Designing an antibody against a winged helix-turn-helix regulator

How can an antibody grip a surface where acidic side chains sit among aromatic and aliphatic ones? Covering nonpolar groups is favorable, but burying a charge without a partner is costly. That is the problem posed by this site on a winged helix-turn-helix transcriptional regulator from Bacillota. Every structure and binding outcome here comes from computation, not experiment.

Target sequence: MHLAEDAASSIHSQPGGIYSVGDIAVDVDRHEVTLAGKRVELTPKEFELLLAFVKNPGKVLTRDFLLDTIWGYDFYGDTRVVDVHVSHLRDKIEEDPVSPRYLKTVRGVGYKLECA

Starting antibody Fv: VH: EVKLQESGPGLVAPSQSLSITCTVSGFSDNLPPVNWVRQPPGKGLEWLGMIFAFGETAYNSALKSRLSISKDNSKSQVFLKMNSLQTDDTARYYCARGDQPTPPLAMHYWGQGTSVTVSS VL: DIELTQSPASLAVSLGQRATISCRASKSVDSSYASKMFWYQQKPGQPPKLLIYLASKRASGVPDRFWGSGSGTDFTLNIHPVEEEDAATYYCQHAFQAPETFGAGTKLEIK

Predicted complex (target, then binder):
Amino acid sequence: MHLAEDAASSIHSQPGGIYSVGDIAVDVDRHEVTLAGKRVELTPKEFELLLAFVKNPGKVLTRDFLLDTIWGYDFYGDTRVVDVHVSHLRDKIEEDPVSPRYLKTVRGVGYKLECA
Amino acid sequence: EVKLQESGPGLVAPSQSLSITCTVSGFSDNLPPVNWVRQPPGKGLEWLGMIFAFGETAYNSALKSRLSISKDNSKSQVFLKMNSLQTDDTARYYCARGDQPTPPLAMHYWGQGTSVTVSS
Amino acid sequence: DIELTQSPASLAVSLGQRATISCRASKSVDSSYASKMFWYQQKPGQPPKLLIYLASKRASGVPDRFWGSGSGTDFTLNIHPVEEEDAATYYCQHAFQAPETFGAGTKLEIK
Repeated sequence: MHLAEDAASSIHSQPGGIYSVGDIAVDVDRHEVTLAGKRVELTPKEFELLLAFVKNPGKVLTRDFLLDTIWGYDFYGDTRVVDVHVSHLRDKIEEDPVSPRYLKTVRGVGYKLECA
Repeated sequence: EVKLQESGPGLVAPSQSLSITCTVSGFSDNLPPVNWVRQPPGKGLEWLGMIFAFGETAYNSALKSRLSISKDNSKSQVFLKMNSLQTDDTARYYCARGDQPTPPLAMHYWGQGTSVTVSS
Repeated sequence: DIELTQSPASLAVSLGQRATISCRASKSVDSSYASKMFWYQQKPGQPPKLLIYLASKRASGVPDRFWGSGSGTDFTLNIHPVEEEDAATYYCQHAFQAPETFGAGTKLEIK
């Protein structure tokens, strides 16, 4: 199964490469995101957020962790900016944002990206 | 096993530039920023700057006109450049970063540092 | 820039006694949910070692005889009971805003 090796390589690919989870593919060098082969337009922060998740498939990333790594010193203590961007990202990558297939809420903790 | 390793020139003449490489390996993710910190012989620690996961940087206010921090994610390397060196830039230079469960801004892991002497 | 003032600059403490090290920030280092204050131990010839993060939480492998406290502008590191291996220089550091800064350090000697 050549696809399994490509999928595993994309999950474990080096920084600056191509990362994928299910139908989502993120090409870091080209700043491109596709969903089932079709381009998805993301804002810079949405792209960074999705990239953080596809580099860490299945791992729960806390709101504080995401705030401190993606927004840094610009958003001291306001984790609601993370929730807003997750909502915007879901609108673009989920068929049904209220019942997400990929970007799931872990109540009281944060978010994770996985293919169910 | 996690590791940070600094590599630098050792001896540099005054007015020249310093380039140091931090090689980062063994971590489960590269989201925490990488910091640069120096320590002159017998003196305290001085934060130089940092580079965030996606390339944004922050610098020591007194040194920022001479500093540049960059990275090459494909090689897991972070670079410090400092221009117009003076003898008081003689120090041990460290790179450092955090890792969960500690906050990403904590400097939980440090390299052993590389010694830089600025002398004729 | 936030200036961190450590006191004392040095102290000598008998084995088994308490060492208390102070760090005062020129501005509050509290975010809405954490004090962005950290403590490091440095022994000669070694890189610094993280002891305390977010003012009061011990890093992995740090004995519970080390503890931090404080908020806002006033922070302390306590060591009790002091052991021979604790002879080192201790630094506070904030990560509340850029630039991050370190205190000048406190040298602990065992007498």

HC and LC mark the antibody's heavy and light chains, each numbered sequentially. Residues without these labels belong to the target. Each design is built from, and compared with, the best design so far.

Q: HC L105, in CDR-H3, grazes target D68 and Y73. What does L to G at position 105 do?

A: The design is expected to be a weaker binder, and it has no reliable modelled pose. Glycine removes the side chain and adds flexibility, which may unsettle the loop.

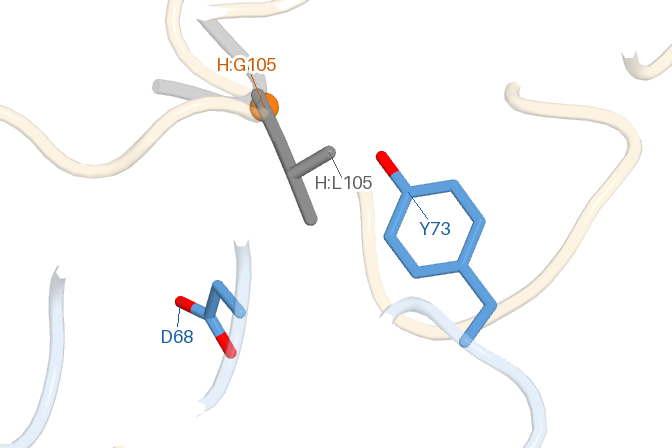
HC L to G at position 105 near target D68 and Y73, with the old side chain gray, the new one orange and the target blue. Dashes in these pictures mark polar contacts in a single prediction; the text goes by what most predictions agree on, which may be fewer bonds.

Q: HC M50, in CDR-H2, rests against target Y73, and LC F96, in CDR-L3, hydrogen-bonds through its backbone to Y76. What about M to Y at HC position 50 with F to V at LC position 96?

A: A weaker binder is expected, with no trustworthy placement. Tyrosine might crowd Y73, or valine might distort its loop; the two effects cannot be separated.

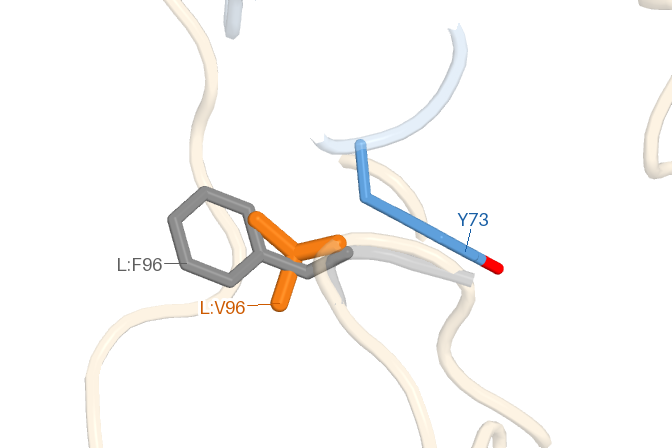
LC F to V at position 96, overlaid on the earlier pose, with target Y73.

Q: What if HC L105, lightly touching target D68 and Y73, grows through L to Y at position 105?

A: This design is expected to bind more weakly, and its pose is uncertain. Together with the glycine result, this suggests a space suited to a medium-sized side chain.

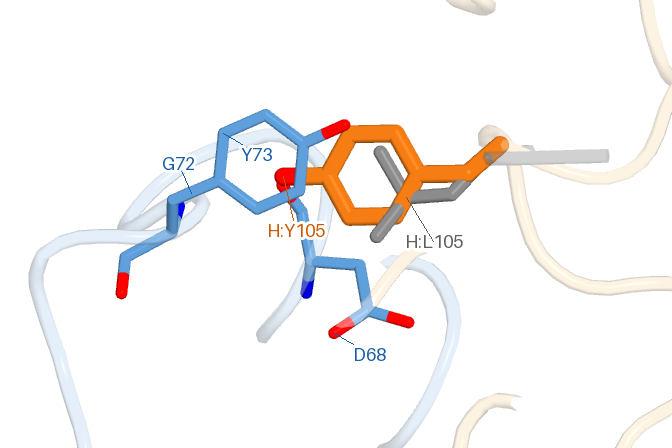
HC L to Y at position 105, with target D68, G72 and Y73.

Q: HC P104, in CDR-H3, lies against target F65 and D68, while the LC F96 backbone bonds to Y76. How does P to N at HC position 104 fare with F to I at LC position 96?

A: The pair is expected to give a weaker binder, without a dependable pose. Asparagine gives up proline's rigidity and nonpolar ring, though the isoleucine could also be responsible.

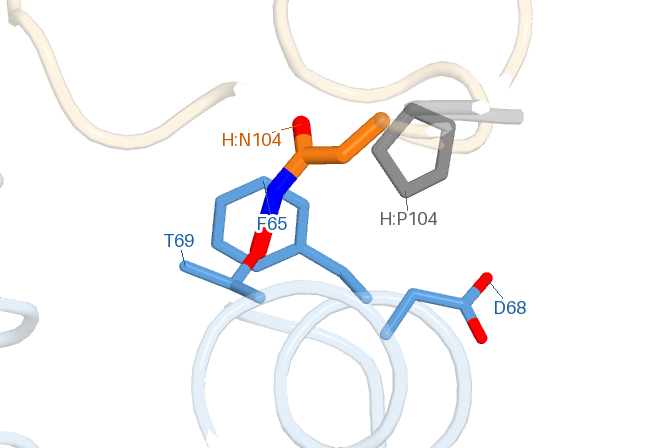
HC P to N at position 104, with target F65, D68 and T69.

Q: LC K36, in CDR-L1, forms a salt bridge with target D68. Does K to R at position 36 matter?

A: The result is expected to be a stronger binder, and the substitution is kept. The salt bridge remains, and arginine's broad guanidinium group may hold the carboxylate better. Elsewhere, HC Q100 gains hydrogen bonds to T62, while HC D29 loses its salt bridge to K59.

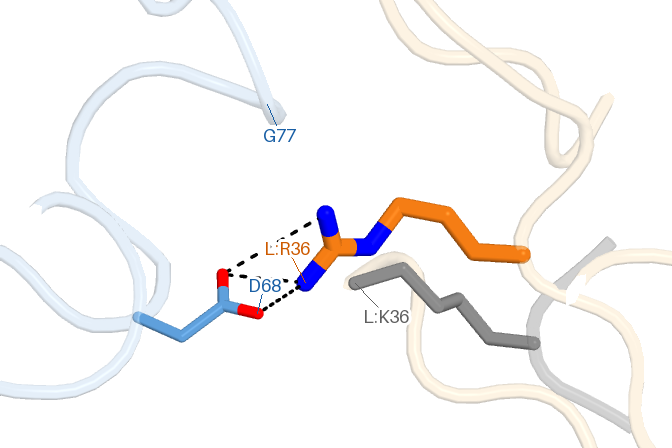
LC K to R at position 36, with target D68 and G77.

Q: HC P32, in CDR-H1, contacts target F65, and LC E100, in CDR-L3, touches and hydrogen-bonds to Y73. What follows from P to Y at HC position 32 and E to Y at LC position 100?

A: A much weaker binder is expected, and no convincing pose emerges. Either new ring may be too bulky for a spot already in contact with the target.

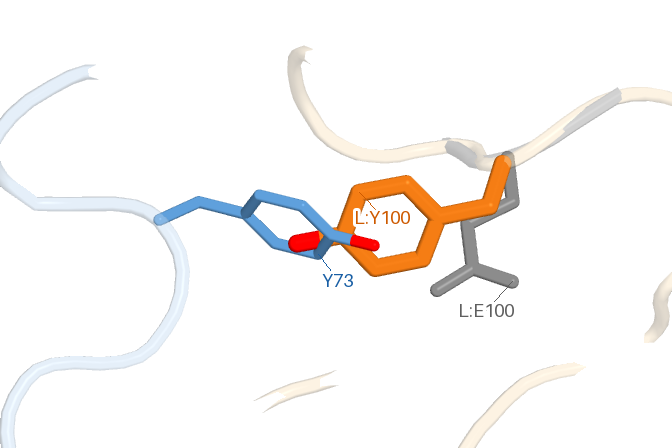
LC E to Y at position 100, overlaid on the earlier pose, with target Y73.

Q: HC P103, in CDR-H3, skims target D64 and D68, and LC A95, in CDR-L3, skims Y73. What about P to V at HC position 103 with A to V at LC position 95?

A: This design is expected to be a far weaker binder, with its placement unresolved. Such light contacts do not explain the drop; a branched valine may disturb either loop's shape.

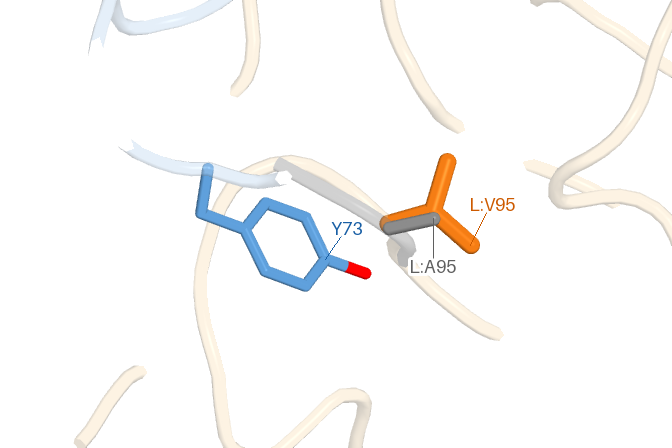
LC A to V at position 95, overlaid on the earlier pose, with target Y73.

Q: HC F54, in CDR-H2, sits against target E48 and L51, and LC S32, in CDR-L1, hydrogen-bonds to the G77 backbone. How do F to Y at HC position 54 and S to Y at LC position 32 fare?

A: Together they are expected to make a much weaker binder, lacking a credible pose. The added hydroxyl may be unwelcome near L51, or a ring may not fit where serine did.

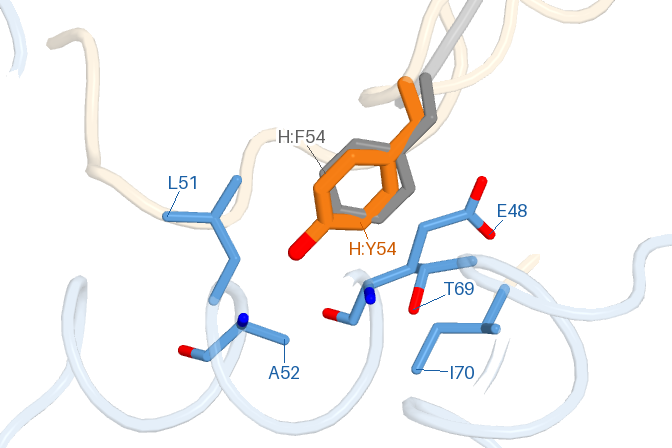
HC F to Y at position 54, overlaid on the earlier pose, with target E48, L51, A52, T69 and I70.

Q: LC Y33, in CDR-L1, leans on target D64 and T79. What comes of Y to R at position 33?

A: The design is expected to be a weaker binder. Arginine forms a salt bridge with D64, but the ring's packing disappears, as do the bonds from HC Q100 to T62. The new charge pair apparently cannot repay those losses.

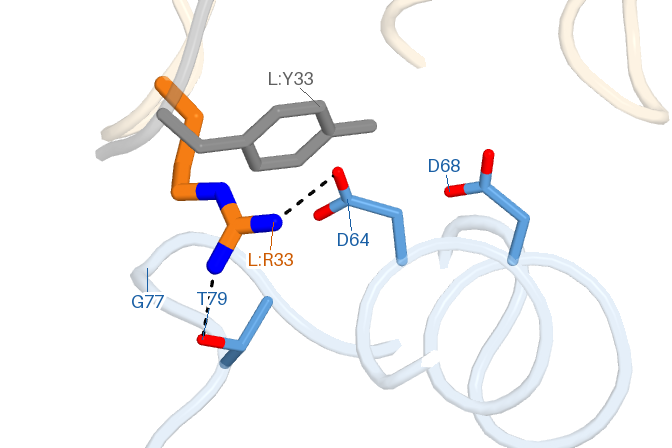
LC Y to R at position 33, with target D64, D68, G77 and T79.

Q: HC F52, in CDR-H2, covers target G72 and Y73, and LC F96 now rests on Y76. What about F to W at HC position 52 with F to S at LC position 96?

A: The expectation is a far weaker binder, with no reliable pose. Tryptophan may be too large beside G72, although serine also gives up an aromatic contact.

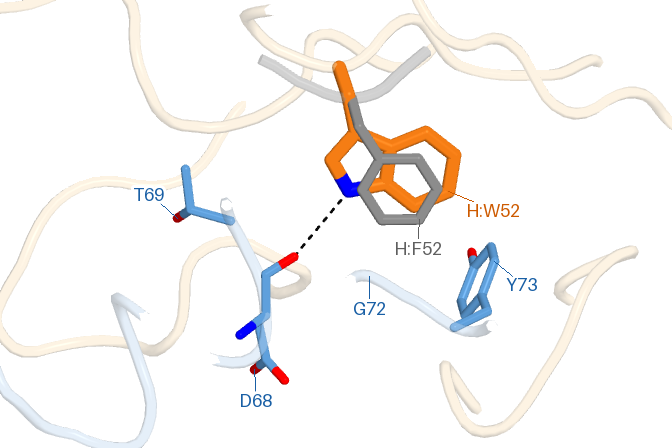
HC F to W at position 52, with target D68, T69, G72 and Y73.

Q: With LC F96 against target Y76, what does F to R at position 96 do alone?

A: It is expected to yield a weaker binder. Arginine only brushes Y73, so in this setting it seems to offer nothing in place of the Y76 packing.

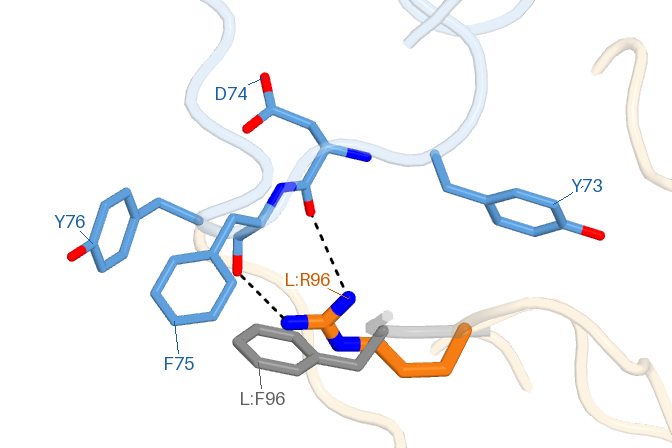
LC F to R at position 96, with target Y73, D74, F75 and Y76.

Q: HC F52 contacts target G72 and Y73, and LC E100 hydrogen-bonds to Y73. How does F to L at HC position 52 fare with E to Q at LC position 100?

A: A stronger binder is expected, and both substitutions carry forward. Leucine keeps the G72 contact, and glutamine keeps the Y73 bond and packing. HC E56 gains a salt bridge to K45 and the HC L105 backbone bonds to D68, while LC S32 loses its bond to G77. A smaller side chain may allow closer seating, or shedding a negative charge may suit this acidic surface.

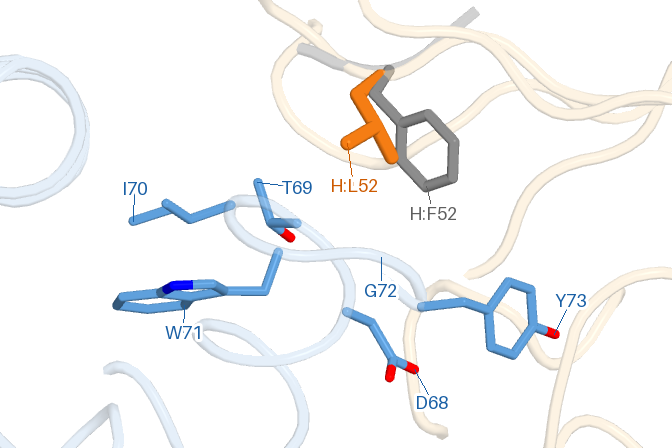
HC F to L at position 52, with target residues D68 through Y73.

Q: HC L105 now packs against target D68, G72 and Y73, while LC F96 just reaches Y73. What about L to M at HC position 105 with F to R at LC position 96?

A: This design is expected to be a stronger binder, and both substitutions stay. Methionine preserves leucine's contacts, including the backbone bond to D68, and arginine brushes Y73, F75, G77 and T79. The pose shifts, bringing LC S32 against R80 and LC L54 against D64. Arginine may be tolerated now because the phenylalanine had already left Y76, but neither substitution can be credited alone.

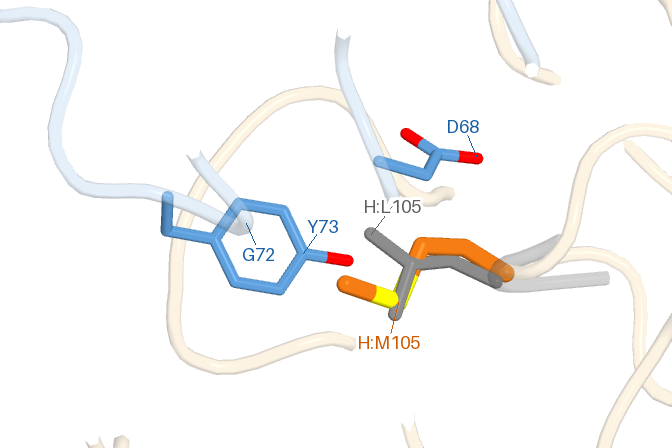
HC L to M at position 105, with target D68, G72 and Y73.

Q: HC F54 contacts target V28, E48 and L51, and LC A98, in CDR-L3, contacts Y73. What follows from F to L at HC position 54 and A to G at LC position 98?

A: The pair is expected to produce a much weaker binder. Leucine retains only E48, glycine hardly reaches Y73, and the antibody shifts. Lost nonpolar packing at either position is a plausible cause.

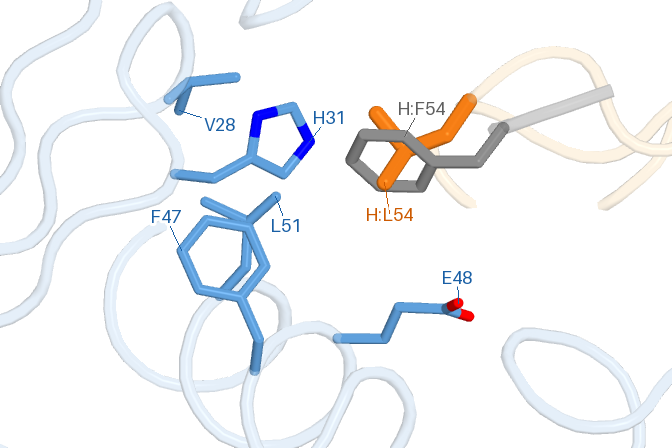
HC F to L at position 54, with target V28, H31, F47, E48 and L51.

Q: HC M50 now only grazes target G72 and Y73, and LC A34, in CDR-L1, grazes D64. What about M to P at HC position 50 with A to G at LC position 34?

A: The design is expected to be a stronger binder, and both are retained. Neither new residue contacts the target consistently, so direct contacts do not explain the gain. Altered loop shape is one possibility.

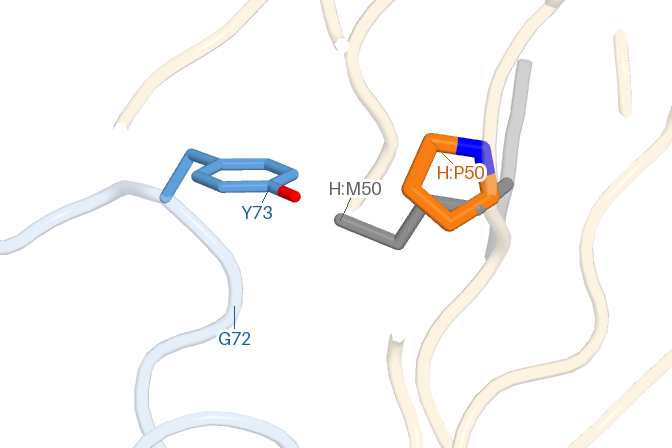
HC M to P at position 50, with target G72 and Y73.

That design is the best overall, and is expected to be a far stronger binder than the start, with a confidently predicted interface. It carries HC P50, L52 and M105, and LC G34, R36, R96 and Q100.

Final sequence: VH: EVKLQESGPGLVAPSQSLSITCTVSGFSDNLPPVNWVRQPPGKGLEWLGPILAFGETAYNSALKSRLSISKDNSKSQVFLKMNSLQTDDTARYYCARGDQPTPPMAMHYWGQGTSVTVSS VL: DIELTQSPASLAVSLGQRATISCRASKSVDSSYGSRMFWYQQKPGQPPKLLIYLASKRASGVPDRFWGSGSGTDFTLNIHPVEEEDAATYYCQHARQAPQTFGAGTKLEIK

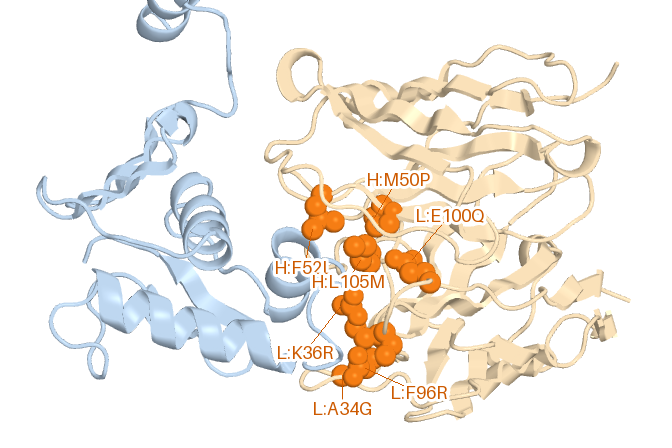
The final complex, with the target pale blue, the antibody pale orange and side chains that differ from the start as orange spheres.

So what does this target want? The predictions favor closely fitting nonpolar side chains: HC F54 against target E48 and L51, HC P32 and P104 against F65, and mid-sized HC L52 and M105 against G72. Target Y73 takes a small LC A98 and a neutral hydrogen-bonding LC Q100. Much of this evidence comes from paired substitutions, so individual preferences are tentative.

They also favor arginine at LC position 36, which ends up bridging target D64 and D68, and tyrosine at LC position 33, which packs against R63, T79 and V82 and hydrogen-bonds to D83. HC Q100 supplies polar bonds to T62, and HC E56 pairs with K45.

The predictions argue against glycine or tyrosine at HC position 105, and against trading established aromatic packing for a charge. More tentatively, they discourage adding bulky rings around target G72 and Y73 or replacing the CDR-H3 prolines.